# Fitting a minibinder to a bacterial DUF433 protein

The starting design is an 89-residue helical minibinder that lays its third and fourth helices against a bacterial DUF433 domain-containing protein.

Target sequence: MTQSQLEQQLLSLTPVEKAQAIQILTQTLQNETSGITKTPGVCGGAACIANTRIPVWVLVGYRRLKISDAELLKCYPTLTAIDLVNAWAYAAAYGEEIEQAIRDNEQG

Starting binder: MSAEEKERLYEKFAEEIRNASVEELERLRKKRRRELRKLAPSLSPKQSKKVLLMARNLKHYAQMRRSGMSPDEALEIFQSDGKAMMKVQ

Predicted starting complex, target first:
């Protein structure tokens, strides 16, 4: 698709469609750069490792309980070291969100 | 109780809940919370930590099942959560 073809498609959208497209594109870029996704209806919308249902707040919780990255990778064989780096970066950037998630789930 | 025995008990519990319905999982979580409120004053800090981690693992399993994940897929993650929990000092 050429740049001119893309521009024409975007300009033809209704205002509602434009708003929806912006939301979709923003989420896609966040996933591509963070490796972390939030999906309505999945684990209450919690931030998860992309393509998994493993929430960042779960991993942060175990890290606070002194479980090492190496041990986490053994426990969660579908995760890579890069996935953990992404989780820790997310938690650093969105600390209040993750703290709230831990509090909300503390009692089970 | 040995580490191996704790792992076997967790795996046995996992098998018992594998095919529980979403409604059965919610009833189990409610019953477990009530029992733990009664027991909580008598638990050591270490016991309390493990009990709360088990509650979190069960909640995570229920949420995965509610979102439509198959029992088999959700149980693999529940087992992963359990392995991490067993490593907590």
């Amino acid at each position: 698709m050429t740049q001119s073809q893309l521009e024409q498609q975007l300009l033809s959208l209704t205002p509602v469609e434009k708003a929806q497209a912006i939301q979709i594109l923003t989420q896609t870029l966040q996933n591509e750069t963070s490796g972390i996704t939030k999906t309505p209806g999945v684990c209450g919308g919690a931030a998860c490792i992309a393509n998994t249902r493993i929430p960042v707040w779960v991993l942060v919780g175990y890290r606070r309980l002194k479980i090492s990255d190496a041990e986490l990778l053994k426990c969660y064989p579908t995760l890579t070291a890069i996935d953990l780096v992404n989780a820790w970066a997310y938690a650093a950037a969105y600390g209040e969100e993750i703290e709230q998630a831990i509090r909300d789930n503390e009692q089970g | 109780m040995s580490a191996e025995e704790k792992e076997r008990l967790y795996e046995k519990f996992a098998e018992e809940i594998r095919n529980a319905s979403v409604e059965e999982l919610e009833r189990l979580r409610k019953k477990r919370r009530r029992e733990l409120r009664k027991l909580a004053p008598s638990l050591s800090p270490k016991q309390s930590k493990k009990v709360l981690l088990m509650a979190r693992n069960l909640k995570h399993y229920a949420q995965m099942r509610r979102s439509g994940m198959s029992p088999d897929e959700a149980l693999e993650i529940f087992q992963s959560d359990g392995k991490a929990m067993m490593k907590v000092q």

Binder helix 3 runs from the target's L65 and Y62 to its loop residues C43 and R53, while helix 4 covers target Y62, C75 and Y76. Helices 2 and 3 also hydrogen-bond to the target's C-terminal end.

All structures and outcomes here are computed, and none has been confirmed by experiment. Each round is compared with the parent sequence, the best design so far, which changes only when a variant ranks higher.

## Round 1: A84V

What does valine do in place of A84 in helix 4?

Prediction: A84V ranks lower. Alanine rests against target Y62 and C75, and valine additionally reaches I67, L72 and Y76. Its branched side chain may crowd the site or suit the helix less well.

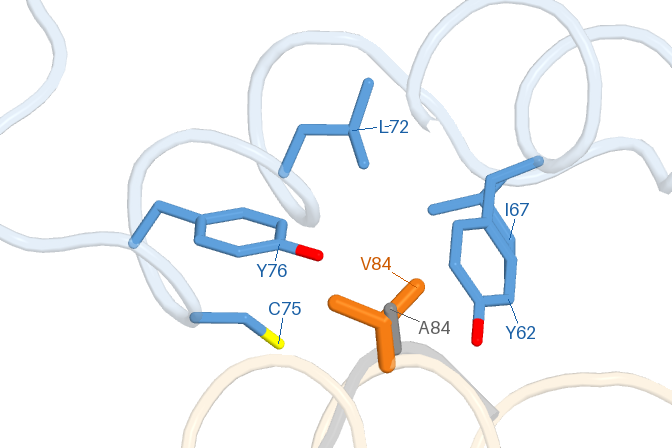
A84V beside target Y62, I67, L72, C75 and Y76, with the old side chain gray, the new one orange and target residues blue. Each close-up shows one of several predicted models, with close polar atoms joined by dashes; a bond that most other predictions lack is treated as absent in the text.

## Round 2: S80G

What if S80 in helix 4 becomes glycine?

Prediction: S80G is predicted to diminish binding sharply. Serine hydrogen-bonds to the target's C75 backbone and leans on Y76, whereas glycine only grazes them. Binder K59 also loses its bond to target D104. Glycine's flexibility may loosen the helix.

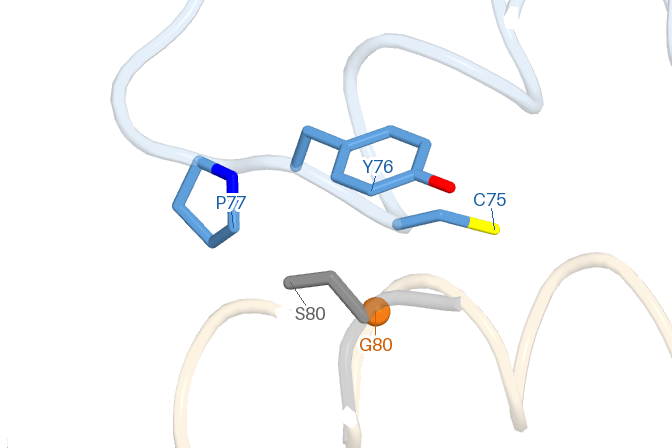
S80G near target C75, Y76 and P77.

## Round 3: A84W

How does tryptophan fare at position 84?

Prediction: A84W ranks far lower, and the binder can no longer be placed reliably. The space alanine occupies beside target Y62 and C75 is probably too small for an indole ring.

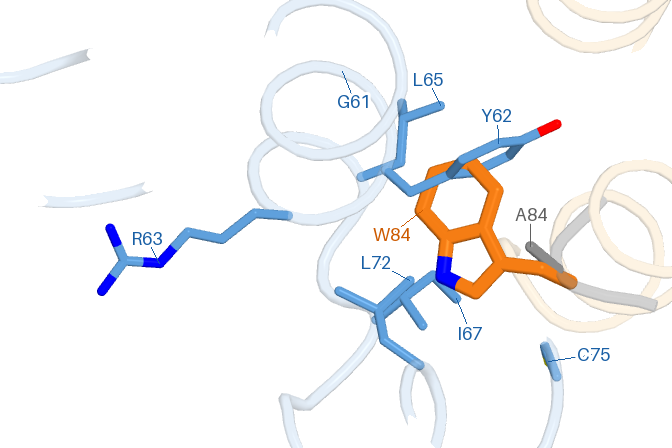
A84W overlaid on the parent's pose, near target Y62, L65, I67, L72 and C75.

## Round 4: S67R

What happens when arginine replaces S67 in helix 3?

Prediction: With S67R, predicted affinity falls steeply. Serine's hydrogen bond to target R53 disappears, and arginine merely brushes G41, C43 and G44. Binder H60, Q63 and M64 also lose contacts with target R53 or C43, suggesting that repulsion between the two arginines disturbs this whole patch.

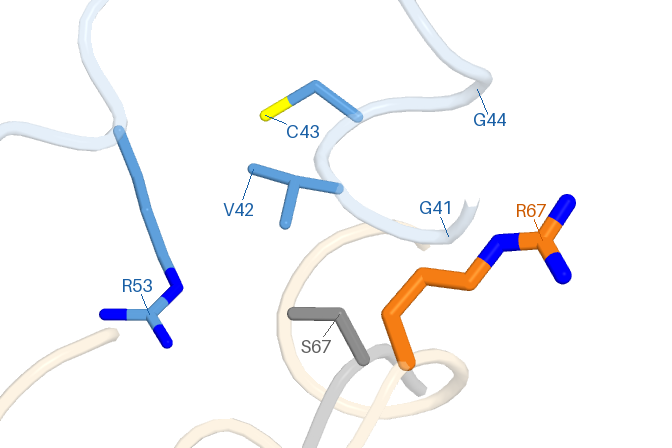
S67R beside target G41 to G44 and R53.

## Round 5: D81H and K83E

What comes of pairing these two helix 4 mutations?

Prediction: D81H with K83E makes a much poorer predicted binder, with no dependable pose. In the parent, D81 hydrogen-bonds to target Y76 and, through its backbone, Y62, while K83 lies against C75. This round cannot apportion the loss between the mutations.

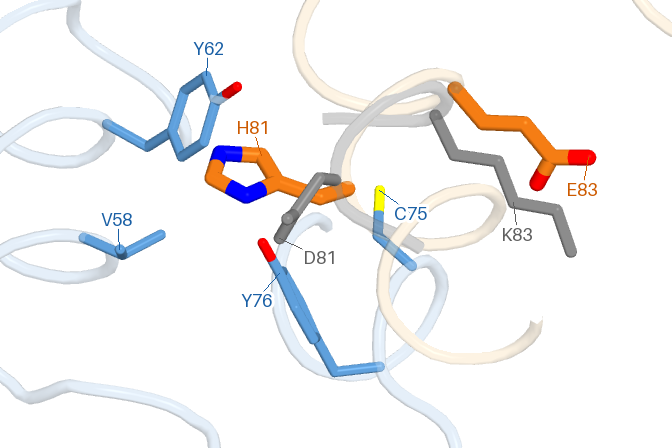
D81H and K83E overlaid on the parent's pose, near target V58, Y62, C75 and Y76.

## Round 6: K59E

What does reversing the charge of K59 in helix 3 do?

Prediction: K59E is computed to be strongly unfavorable and leaves the binding pose uncertain. Lysine donates hydrogen bonds to target N105 and the D104 backbone. Glutamate cannot donate them, and the nearby acidic residues may repel it.

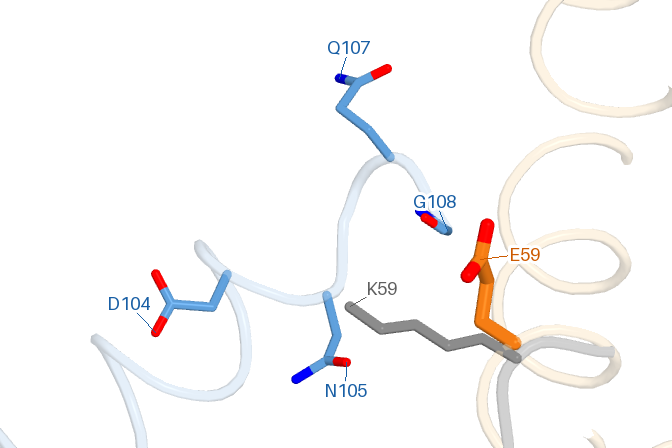
K59E overlaid on the parent's pose, near target D104, N105, Q107 and G108.

## Round 7: S67E and S80A

What if these two serines become glutamate and alanine?

Prediction: S67E with S80A is predicted to boost binding, and both enter the parent sequence. Where serine hydrogen-bonded to target R53, E67 forms a salt bridge. It also nestles against target G41, V42 and C43 and hydrogen-bonds to the C43 and G44 backbone, whose amides suit a carboxylate.

A80 still touches target Y76 but gives up the bond to C75, and binder I77 loses contact with target I54. The contacts point toward E67, although neither mutation is tested alone.

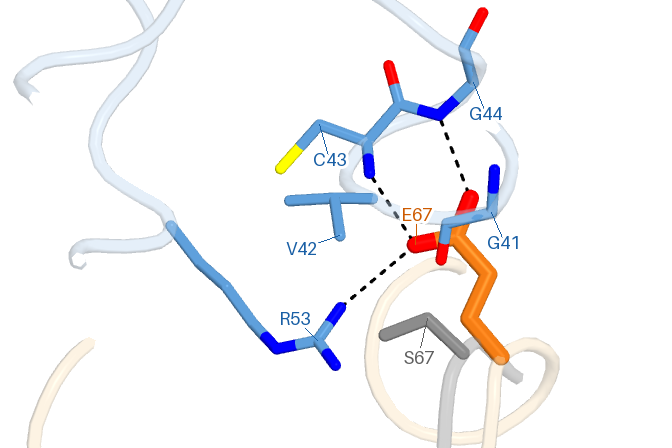
S67E beside target G41 to G44 and R53.

## Round 8: A55I

How does isoleucine compare with A55 in helix 3?

Prediction: A55I ranks far lower. Alanine skims target Q107 and G108, while isoleucine finds no lasting partner. Binder R33 and R56 gain contacts with target E106 and W57, respectively, but K59 loses its hold on N105 and G108. The extra bulk may displace the target's tail.

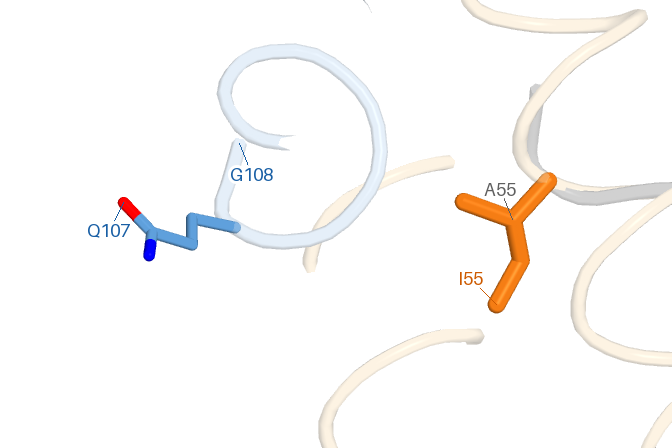
A55I near target Q107 and G108.

## Round 9: A55L

What about leucine at the same position?

Prediction: Predicted affinity falls with A55L, though less steeply. Leucine also makes no consistent target contact. Binder R56 again meets target W57, and K59 again loses its bond to N105, suggesting that larger residues here disturb the neighboring lysine's interactions.

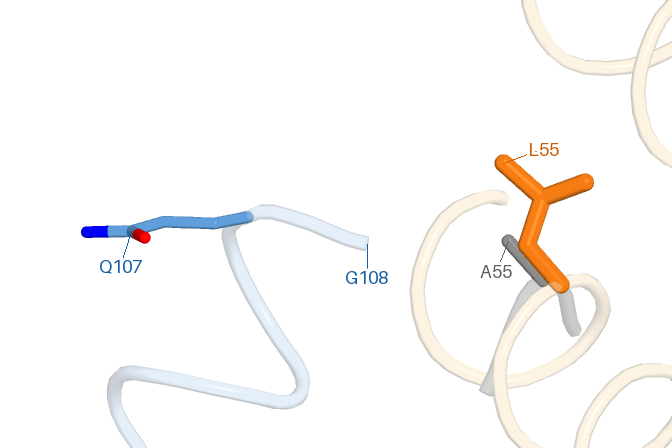
A55L near target Q107 and G108.

## Round 10: K59H

What is the effect of histidine at position 59?

Prediction: K59H is predicted to diminish binding greatly. Lysine's bonds to target D104 and N105 and its contact with G108 give way to a faint touch on N105. Histidine, shorter and mostly neutral, probably lacks the reach and charge this site prefers.

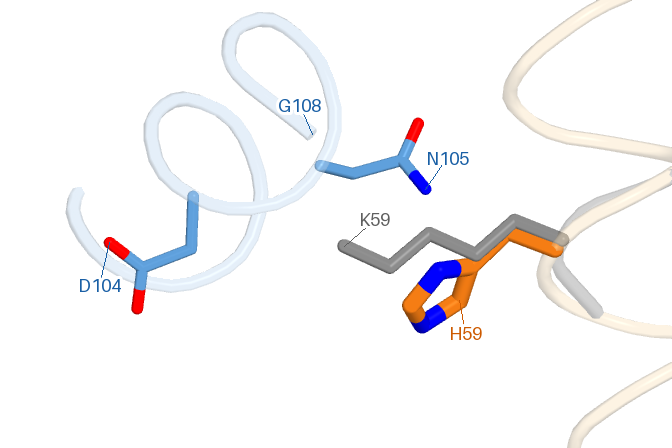
K59H near target D104, N105 and G108.

## Round 11: E67Y and D81M

What if tyrosine and methionine replace these two acidic residues?

Prediction: E67Y with D81M ranks far lower and yields no trustworthy pose. Tyrosine cannot reproduce E67's salt bridge with target R53, nor methionine D81's hydrogen bond to Y76. Either change, or both, could be responsible.

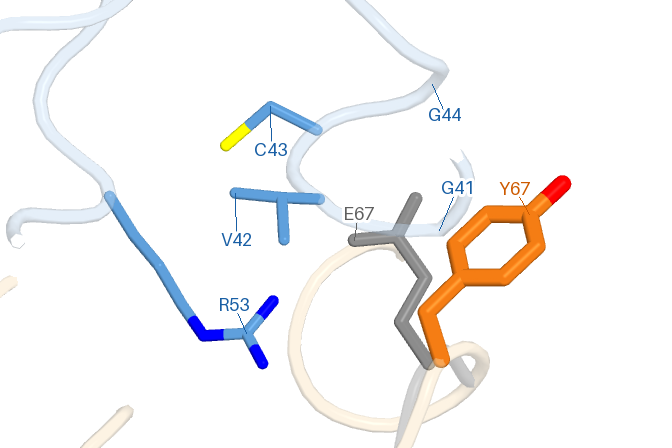
E67Y overlaid on the parent's pose, near target G41 to G44 and R53.

## Round 12: R33N and A55D

How do these mutations in helices 2 and 3 fare together?

Prediction: R33N with A55D is computed to be unfavorable. Both original residues lightly touch target Q107 and G108, and neither replacement keeps a stable contact. Binder K59 trades its existing hydrogen bonds for one to the target's N105 backbone. That shift may matter, but cannot be assigned to either mutation.

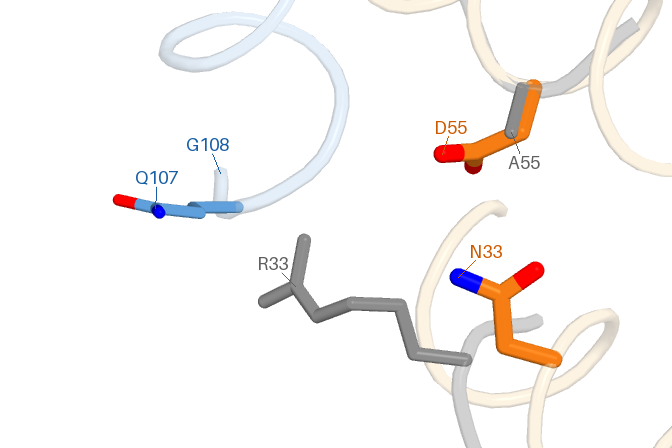
A55D and R33N near target Q107 and G108.

## Round 13: K49Q

What does glutamine do in place of K49 in helix 3?

Prediction: K49Q leaves predicted affinity about the same, so the parent keeps lysine. Both side chains rest against target L65, a contact that apparently needs no charge.

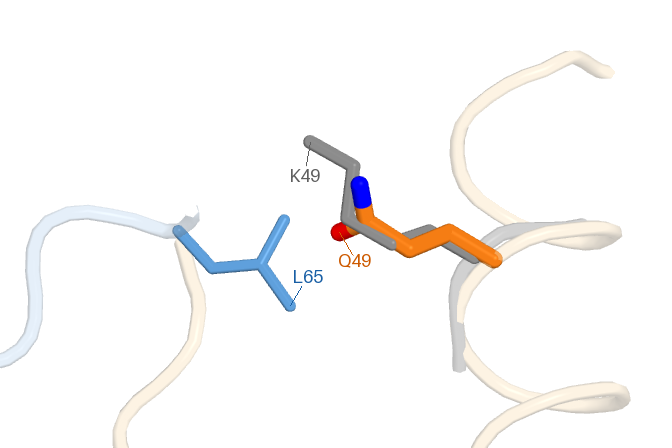
K49Q beside target L65.

## Round 14: E67D

What happens when the acid at position 67 is one carbon shorter?

Prediction: E67D makes a far poorer predicted binder. Aspartate still touches target G41 and V42 and bonds to the C43 backbone, but loses the G44 bond and the R53 salt bridge. Spanning both loop and arginine seems to take glutamate's length.

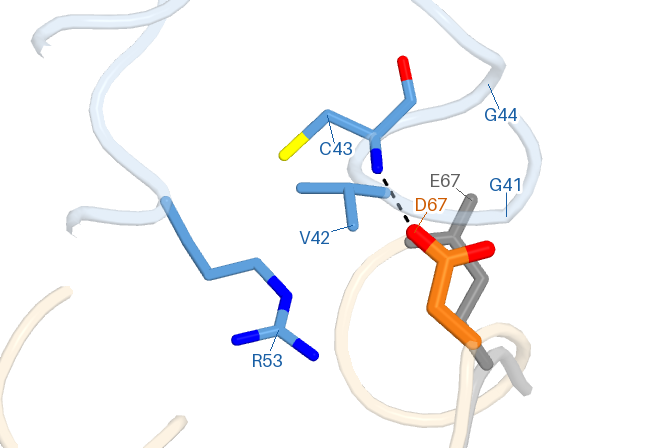
E67D beside target G41 to G44 and R53.

## Round 15: D81H

How does histidine at position 81 fare alone?

Prediction: Predicted affinity rises with D81H, which joins the parent sequence. Histidine preserves the hydrogen bonds to target Y76 and Y62 while settling against V58 and Y76, and binder H60 gains contact with target C43. A polar ring probably suits this partly hydrophobic patch better than a carboxylate.

This casts suspicion on K83E in round 5, although the parent differed then.

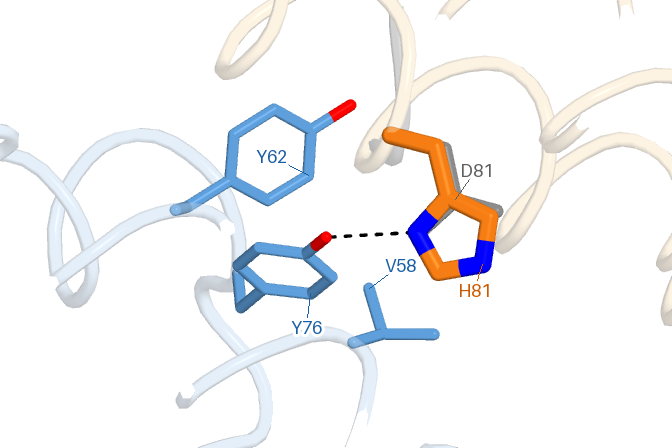
D81H beside target V58, Y62 and Y76.

## Round 16: R32Y and H60L

What if R32 in helix 2 becomes tyrosine and H60 in helix 3 becomes leucine?

Prediction: R32Y with H60L ranks about level and is not kept. Position 32 has no regular target partner either way. L60 meets target W57 in place of histidine's contacts with C43, P55 and the R53 backbone. Binder R56 and M85 gain bonds to target Y62, perhaps offsetting K59's lost bonds to D104 and N105.

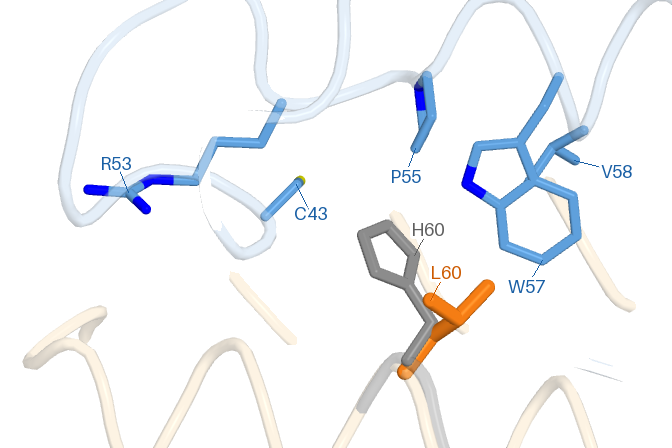
H60L near target C43, R53, P55, W57 and V58.

## Round 17: M64Y

What does tyrosine do in place of M64 in helix 3?

Prediction: M64Y ranks lower. Tyrosine retains methionine's contact with target R53 and adds a bond to its backbone, while binder R37 and R56 gain bonds to target Q107 and Y62, respectively. However, binder L53 leaves target Y62 and L65, and K59 loses its D104 bond. These losses may outweigh the gains.

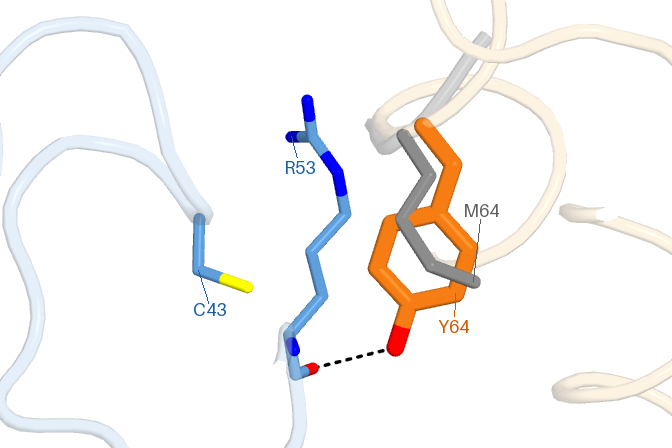
M64Y beside target C43 and R53.

## What the predictions favor

The best design carries S67E, S80A and D81H. It ranks far higher than the start, and its interface is predicted with confidence.

Final binder: MSAEEKERLYEKFAEEIRNASVEELERLRKKRRRELRKLAPSLSPKQSKKVLLMARNLKHYAQMRREGMSPDEALEIFQAHGKAMMKVQ

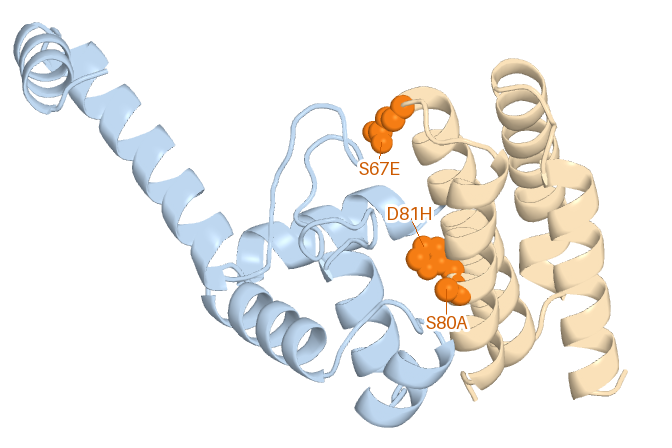
The final complex, with the target pale blue, the binder pale orange and the side chains changed by S67E, S80A and D81H as orange spheres.

On helix 3, the predictions favor two long, charged side chains: glutamate at 67, reaching both the target's G41 to G44 loop and R53, and lysine at 59, bonding to its C-terminal end. They disfavor aspartate or arginine at 67, glutamate or histidine at 59, bulk at 55 and tyrosine at 64. Position 49 accepts lysine or glutamine.

On helix 4, they favor histidine at 81, combining a hydrogen bond to target Y76 with ring contacts to V58 and Y76. Nearby, binder L53, M85 and V88 give hydrophobic cover to target Y62. Small side chains fit at 80 and 84, where the best design has alanine, but glycine at 80 and valine or tryptophan at 84 are predicted to weaken binding.